Fitting an Antibody to a Pseudomonas HeH/LEM Domain-Containing Protein

An acidic surface is costly to cover, because its carboxylates give up water and need new partners. The site on this Pseudomonas HeH/LEM domain-containing protein combines a loop rich in aspartate and glutamate with a helix that mixes leucines, glutamates and lysines. A binder must accommodate both charge and hydrocarbon.

Target: MGKFTGIAYEPHPVSPERKAELREQGLKILDVRFKPEADEEAVDLTKLKVDVIKARLTAKGVEFDAAAKKPELLELLLKQEEA

Starting antibody Fv: VH: EVQLQESGPSLVKPSQTLSLTCSVTGDSITSHAWSWIRKFPGNKLEYMGYIKQDEKRLYHPSLKSRISITRDTSKNQYYLQLNSVTTEDTATYYCARLDLLYWGQGTSVTVSS VL: DIVLTQSPATLSVTPGDSVSLSCRASQIIYNLLHWYQQKSHESPRLLIKYATESLSGIPSRFSGSGSGTDFTLSINSVETEDFGMYFCQQRVLSILTFGGGTKLEIK

Heavy- and light-chain residues carry the prefixes H: and L: and are numbered sequentially along each chain; target residues have no prefix. Every structure here, and every gain or loss, is computed rather than measured. Each variant is compared with the baseline, the best design so far.

1. Three substitutions come together: H:arginine 57 to phenylalanine, L:tyrosine 30 to aspartate and L:glutamate 53 to alanine. H:Arg57 forms a salt bridge with Asp39 and backbone hydrogen bonds with the acidic loop. L:Tyr30 rests against Thr46, Lys70, Pro71 and Leu74, while L:Glu53 pairs with Lys79 but lies near Glu75. Predicted binding strength is far lower than for the baseline. No reliable binding geometry emerges, so the separate effects are unknown.

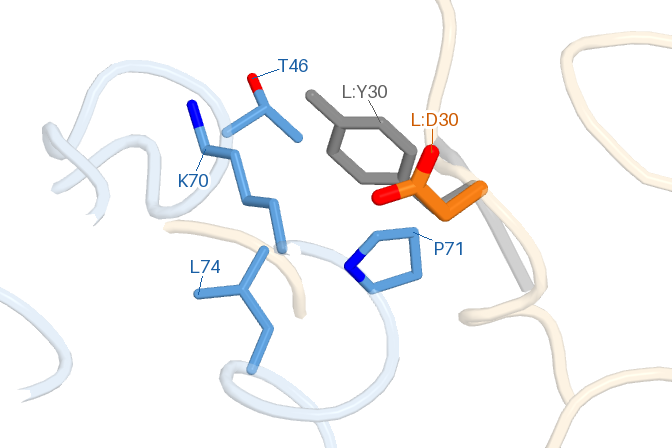
L:tyrosine 30 to aspartate, overlaid on the baseline pose beside Thr46, Lys70, Pro71 and Leu74, with the old side chain gray, the new one orange and target residues blue. Here and below, any dashes link polar atoms that lie close in one sampled model; a bond that most other predictions lack is treated as absent in the text.

2. This variant combines H:arginine 57 to threonine, L:tyrosine 30 to aspartate and L:serine 94 to threonine. The first two positions hold the contacts just described; L:Ser94 touches Ala42 and hydrogen-bonds to the Val43 backbone. The variant is predicted to lose much affinity. Its placement is uncertain. Both variants so far remove a positive charge and add a carboxylate against an acidic site, a possible shared cause.

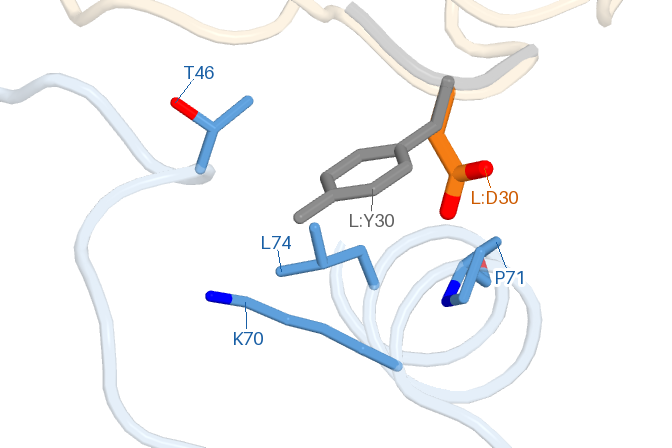
L:tyrosine 30 to aspartate, superimposed on the baseline pose near Thr46, Lys70, Pro71 and Leu74.

3. Next come H:tyrosine 59 to methionine, L:glutamate 53 to arginine and L:arginine 91 to tryptophan. H:Tyr59 hydrogen-bonds to the Pro36 backbone and touches Glu37 and Ala38. L:Glu53 pairs with Lys79, and L:Arg91 lies along Leu78 and pairs with Glu82. After these substitutions, computed affinity is much lower. The complex cannot be modelled with confidence. None of the replacements can keep its predecessor's polar interaction, which may explain the loss.

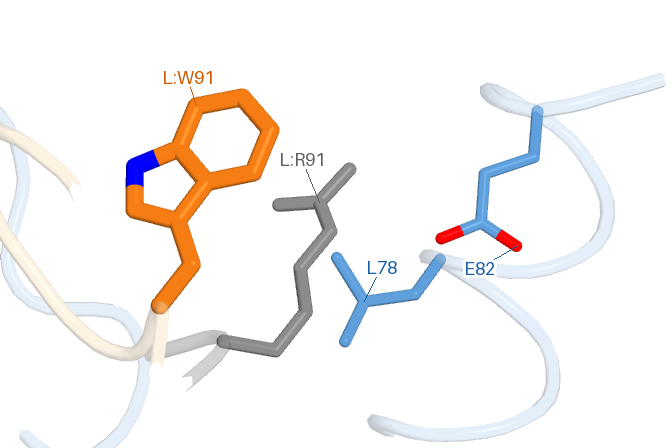
L:arginine 91 to tryptophan, overlaid on the baseline pose beside Leu78 and Glu82.

4. The substitution L:tyrosine 30 to alanine is made alone, at the ring covering Thr46, Lys70, Pro71 and Leu74. The predicted verdict is far worse. The binder finds no dependable position. Alanine adds no charge, so the ring's packing probably matters in itself, and its removal could also account for variants 1 and 2.

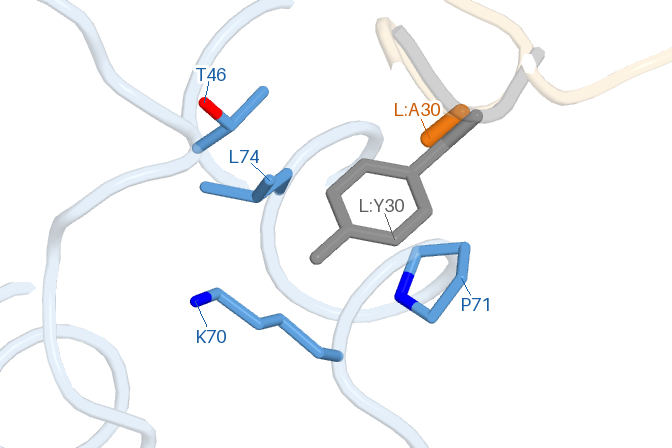
L:tyrosine 30 to alanine, placed on the baseline pose near Thr46, Lys70, Pro71 and Leu74.

5. This variant carries H:histidine 32 to valine, H:leucine 58 to lysine and L:tyrosine 50 to phenylalanine. H:His32 grazes Glu82, and H:Leu58 lies against Glu40 and Glu41. L:Tyr50 covers Glu75, Leu78 and Lys79 and hydrogen-bonds to Glu82. The modelled effect on binding is negative. The arrangement is again unresolved. Phenylalanine lacks the hydrogen-bonding hydroxyl, but either heavy-chain change could also be responsible.

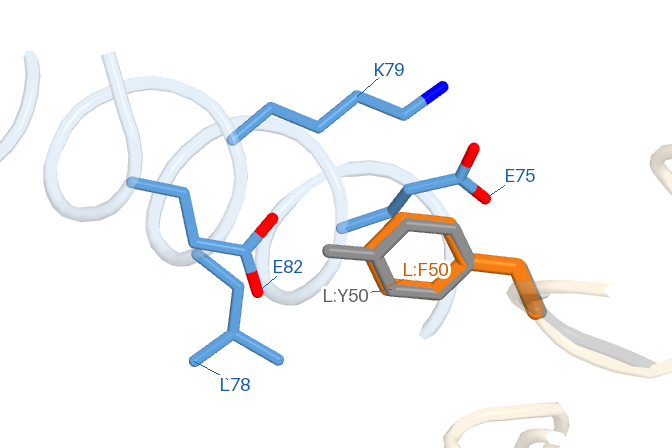
L:tyrosine 50 to phenylalanine, overlaid on the baseline pose with Glu75, Leu78, Lys79 and Glu82.

6. The substitution H:lysine 52 to tyrosine replaces a residue that both packs against Glu40 and forms a salt bridge with it. Binding seems weaker than for the baseline in the prediction. Tyrosine still touches Glu40, but the ion pair disappears, as does a backbone hydrogen bond from H:Arg57 to Asp39. Packing alone apparently does not replace charge here.

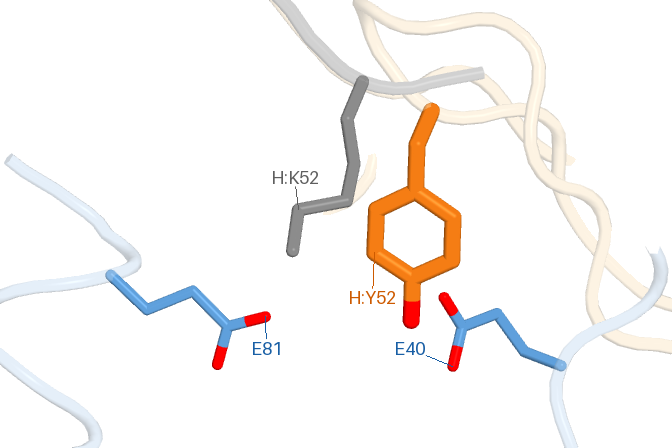
H:lysine 52 to tyrosine, with Glu40 and Glu81.

7. Three light-chain positions change: L:asparagine 31 to serine, L:glutamate 53 to lysine and L:arginine 91 to glutamate. The original residues hydrogen-bond to Glu75, pair with Lys79 and pair with Glu82, respectively. The variant is expected to lose affinity. L:Ser31 makes no lasting contact. L:Lys53 pairs with Glu75 but now faces Lys79, exchanging one repulsion for another. L:Glu91 still touches Leu78 but sets a negative charge beside Glu82, and H:Asp99 loses contact with that residue. The repulsion at Glu82 is one plausible contributor.

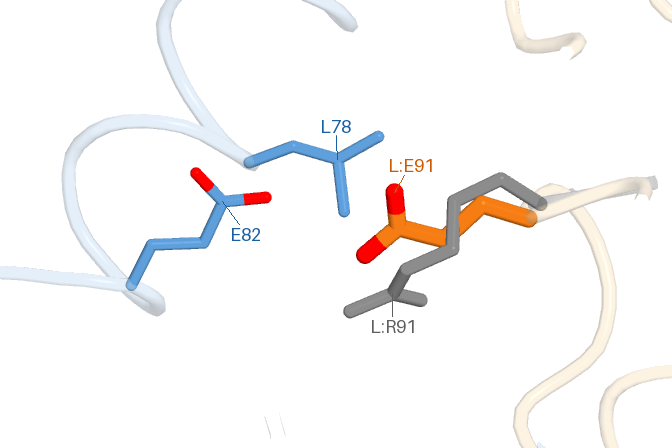
L:arginine 91 to glutamate, beside Leu78 and Glu82.

8. The substitution L:leucine 93 to proline alters a residue in the third light-chain binding loop that leans on Asp44. After this change, predicted affinity is lower. Proline touches Leu45 and Leu78 instead, and neighboring L:Val92 loses its backbone hydrogen bond with Leu45. Proline restricts the conformation of the preceding residue, which probably disturbs this pairing.

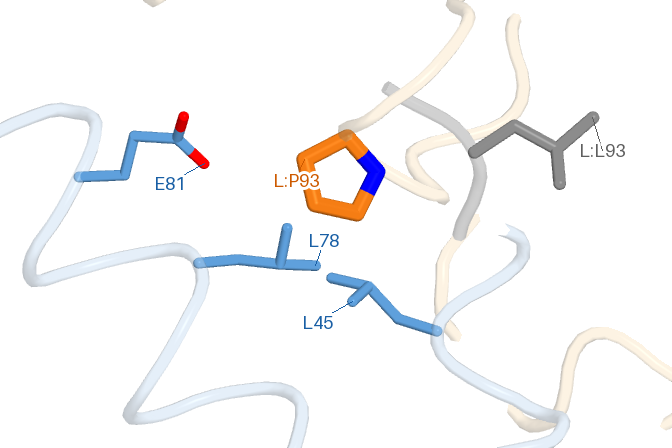
L:leucine 93 to proline, with the old binder overlaid on the new pose near Leu45, Leu78 and Glu81.

9. The substitution L:asparagine 31 to tyrosine changes a residue in the first light-chain binding loop that hydrogen-bonds to Glu75. The predicted verdict is better, and this variant becomes the baseline. Tyrosine keeps a hydrogen bond to Glu75, adds one to the Pro71 backbone, and packs against both residues. L:Leu32 also reaches Glu75, although L:Ser94 leaves Ala42. The long aromatic side chain seems to cover the helix while still satisfying its polar groups.

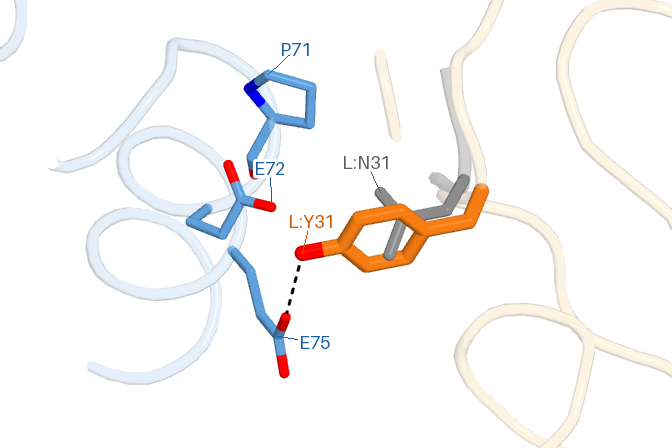
L:asparagine 31 to tyrosine, with Pro71, Glu72 and Glu75.

10. This variant adds H:serine 31 to asparagine, H:glutamate 55 to aspartate and L:leucine 93 to valine. The first two residues only brush Ala83 and Asp39, respectively, while L:Leu93 rests on Asp44. The computed effect on binding is strongly positive, and all three substitutions enter the baseline. H:Asn31 still brushes Ala83, H:Asp55 has no persistent contact, and L:Val93 stays on Asp44.

These local contacts explain little, but the whole binder shifts. H:Leu98 meets Glu82, L:Arg91 hydrogen-bonds to the Leu78 backbone, and L:Val92 packs against Leu45, while heavy-chain contacts with Leu27, Pro36 and Asp39 lapse. The gain may come from this reseating and cannot be assigned to one substitution.

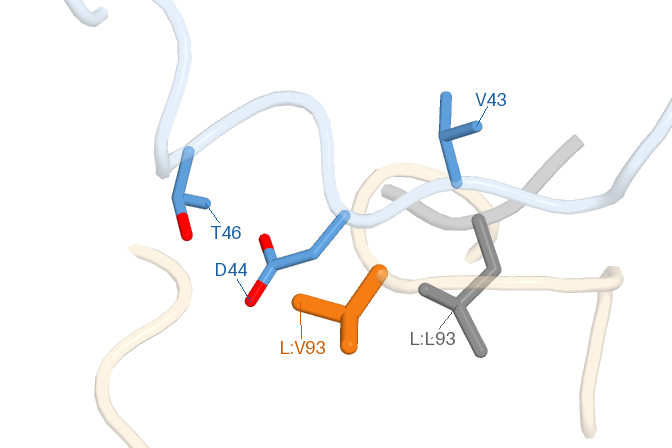
L:leucine 93 to valine, beside Val43, Asp44 and Thr46.

11. The substitutions are H:lysine 56 to arginine, H:arginine 57 to threonine and L:tyrosine 31 to asparagine. H:Lys56 packs against Ala38 and Glu40, H:Arg57 pairs with their backbones, and L:Tyr31 holds Pro71 and Glu75. Predicted binding strength falls far below the baseline. The binder moves, and H:Leu58 leaves Glu41. Both new heavy-chain residues keep Glu40 but lose Ala38, although H:Thr57 hydrogen-bonds to Asp39. L:Asn31 only skims the helix. Losses on either chain may contribute.

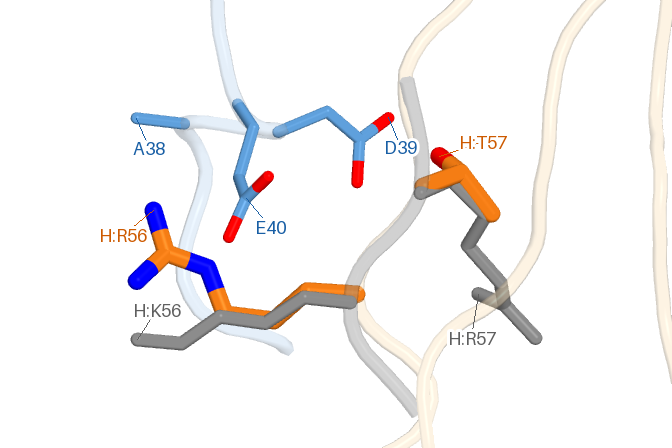
H:lysine 56 to arginine and H:arginine 57 to threonine, with the old binder overlaid on the new pose near Ala38, Asp39 and Glu40.

12. The substitution L:tyrosine 31 to leucine replaces the residue that packs and hydrogen-bonds at Pro71 and Glu75. The variant is predicted to lose affinity sharply. Leucine holds no stable contact, and H:Leu58 leaves Glu41, although L:Tyr30 reaches Lys70 and L:Leu32 reaches Leu78. Hydrophobic bulk without tyrosine's reach and hydroxyl appears insufficient.

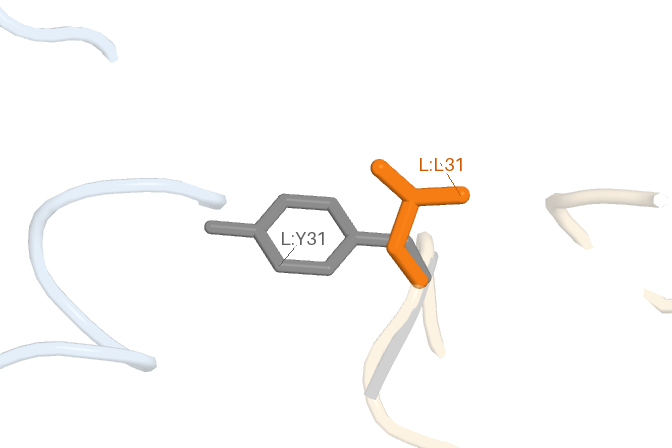
L:tyrosine 31 to leucine, with the old binder overlaid on the new pose and no target residue near enough to draw.

13. This variant combines H:asparagine 31 to serine, L:tyrosine 30 to asparagine and L:tyrosine 50 to serine. H:Asn31 grazes Ala83; L:Tyr30 covers Thr46, Pro71 and Leu74, and L:Tyr50 covers Glu75 and Lys79. After these substitutions, modelled affinity is far lower. No trustworthy complex results. Removing two rings from the helix is the likely cause, consistent with variant 4.

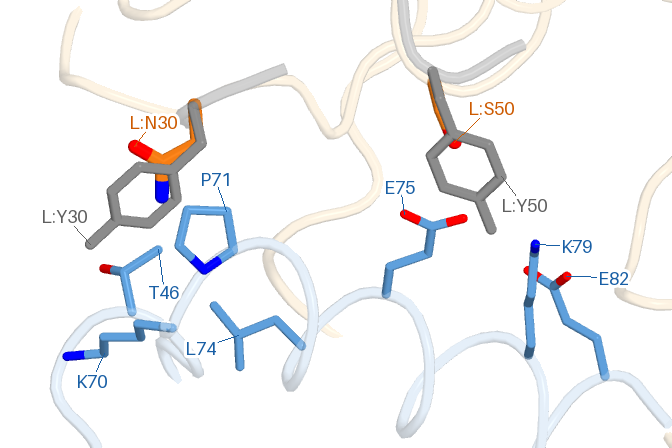
L:tyrosine 30 to asparagine and L:tyrosine 50 to serine, overlaid on the baseline pose near Thr46, Pro71, Leu74, Glu75 and Lys79.

14. The substitution L:tyrosine 31 to serine retains a hydroxyl at the position that contacts Pro71 and Glu75. The predicted verdict is worse. Serine makes no consistent contact, probably because it is too short. The binder shifts, bringing L:Tyr30 to Lys70 and the framework residues H:Ile67 and H:Gln81 to Lys35 and Ala8, respectively.

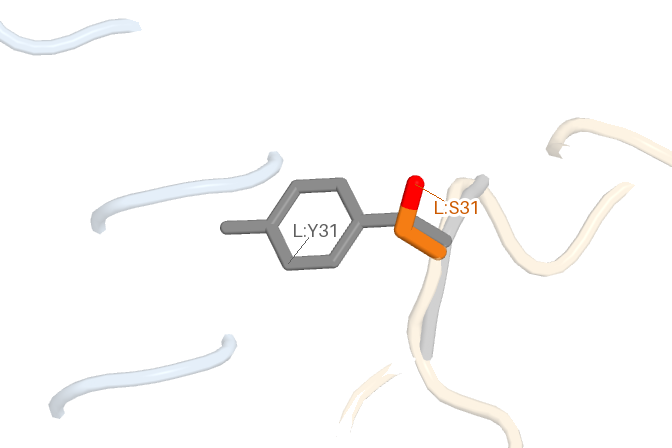
L:tyrosine 31 to serine, with the old binder overlaid on the new pose and no target residue within drawing range.

15. The substitution L:tyrosine 31 to glycine removes the side chain that lies on Pro71 and Glu75. The computed effect on binding is strongly negative. Glycine has no enduring contact, H:Gln53 loses its hydrogen bond to Ala83, and H:Leu98 leaves Glu81 and Glu82. New contacts from L:Leu32, L:Tyr50 and L:Glu53 to the helix apparently cannot replace the tyrosine. The contacts do not clearly explain why serine fares less badly than glycine or leucine.

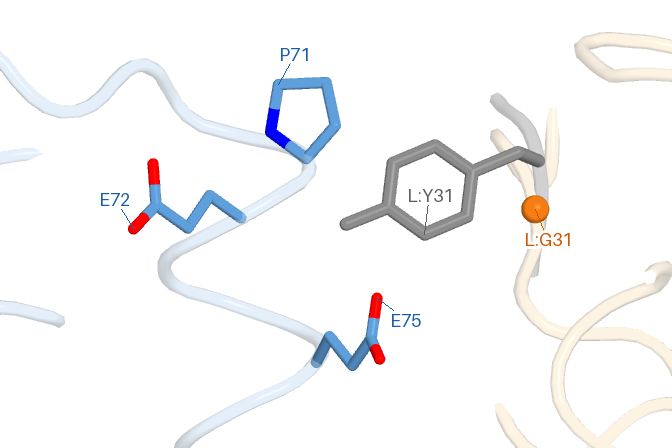
L:tyrosine 31 to glycine, beside Pro71, Glu72 and Glu75.

16. The substitution H:aspartate 99 to histidine changes a residue in the third heavy-chain binding loop that sits against Glu82. Predicted binding strength is lower than for the baseline. Histidine keeps that contact and hydrogen-bonds to the Glu82 backbone, but the binder shifts. H:Lys56 and H:Arg57 regain contacts around Pro36 and Asp39, while H:Leu98 and L:Arg91 stop packing against Glu82 and H:Gln53 releases Ala83. The local gain seems to cost more among its neighbors.

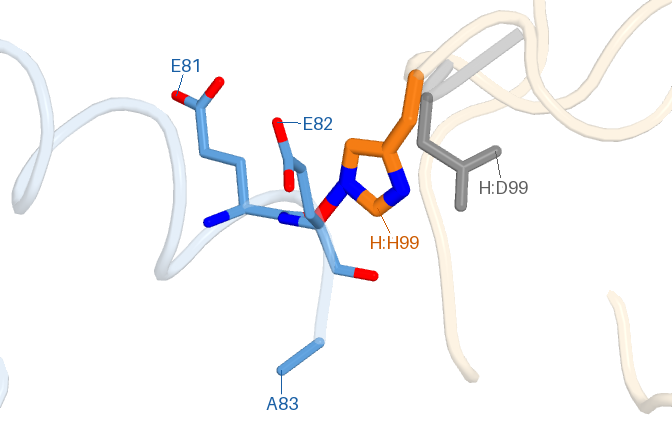
H:aspartate 99 to histidine, with the old binder overlaid on the new pose near Glu81, Glu82 and Ala83.

The best design overall is variant 10, carrying H:Asn31, H:Asp55, L:Tyr31 and L:Val93. It is predicted to bind far better than the starting antibody, with a confidently modelled interface.

Final sequence: VH: EVQLQESGPSLVKPSQTLSLTCSVTGDSITNHAWSWIRKFPGNKLEYMGYIKQDDKRLYHPSLKSRISITRDTSKNQYYLQLNSVTTEDTATYYCARLDLLYWGQGTSVTVSS VL: DIVLTQSPATLSVTPGDSVSLSCRASQIIYYLLHWYQQKSHESPRLLIKYATESLSGIPSRFSGSGSGTDFTLSINSVETEDFGMYFCQQRVVSILTFGGGTKLEIK

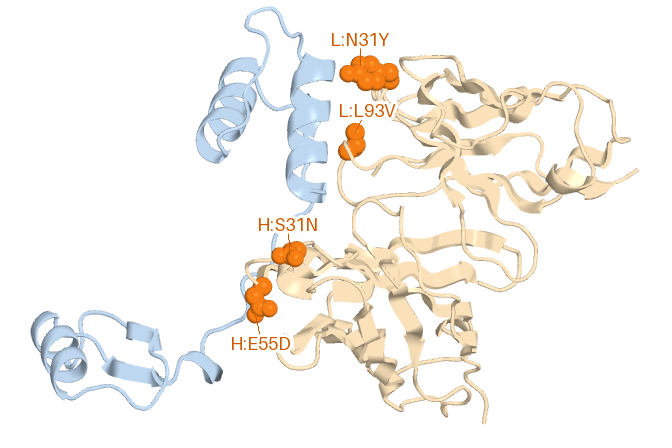
The final complex, with the target pale blue, the binder pale orange and side chains that differ from the start as orange spheres.

The predictions favor tyrosines along the target's helix. L:Tyr30 covers Thr46, Pro71 and Leu74, and L:Tyr31 combines packing with hydrogen bonds at Pro71 and Glu75. L:Tyr50 lies over Glu75 and Lys79, although its role is never isolated.

They also favor positive charge at particular carboxylates: H:Lys52 at Glu40 and, on less direct evidence, L:Arg91 at Glu81 and Glu82. Backbone pairing completes the modelled interface, joining H:Arg57 to Ala38 and Glu40, L:Val92 to Leu45, and L:Ser94 to Val43. Between the last two, L:Val93 fits against Asp44.

The predictions argue against small or aliphatic replacements for L:Tyr30 and L:Tyr31, removing the charge of H:Lys52, proline in place of L:Val93 and histidine in place of H:Asp99. Replacing L:Arg91 with an acid is also suspect. A new contact appears most useful when the surrounding charge pairs, packing and backbone bonds survive it.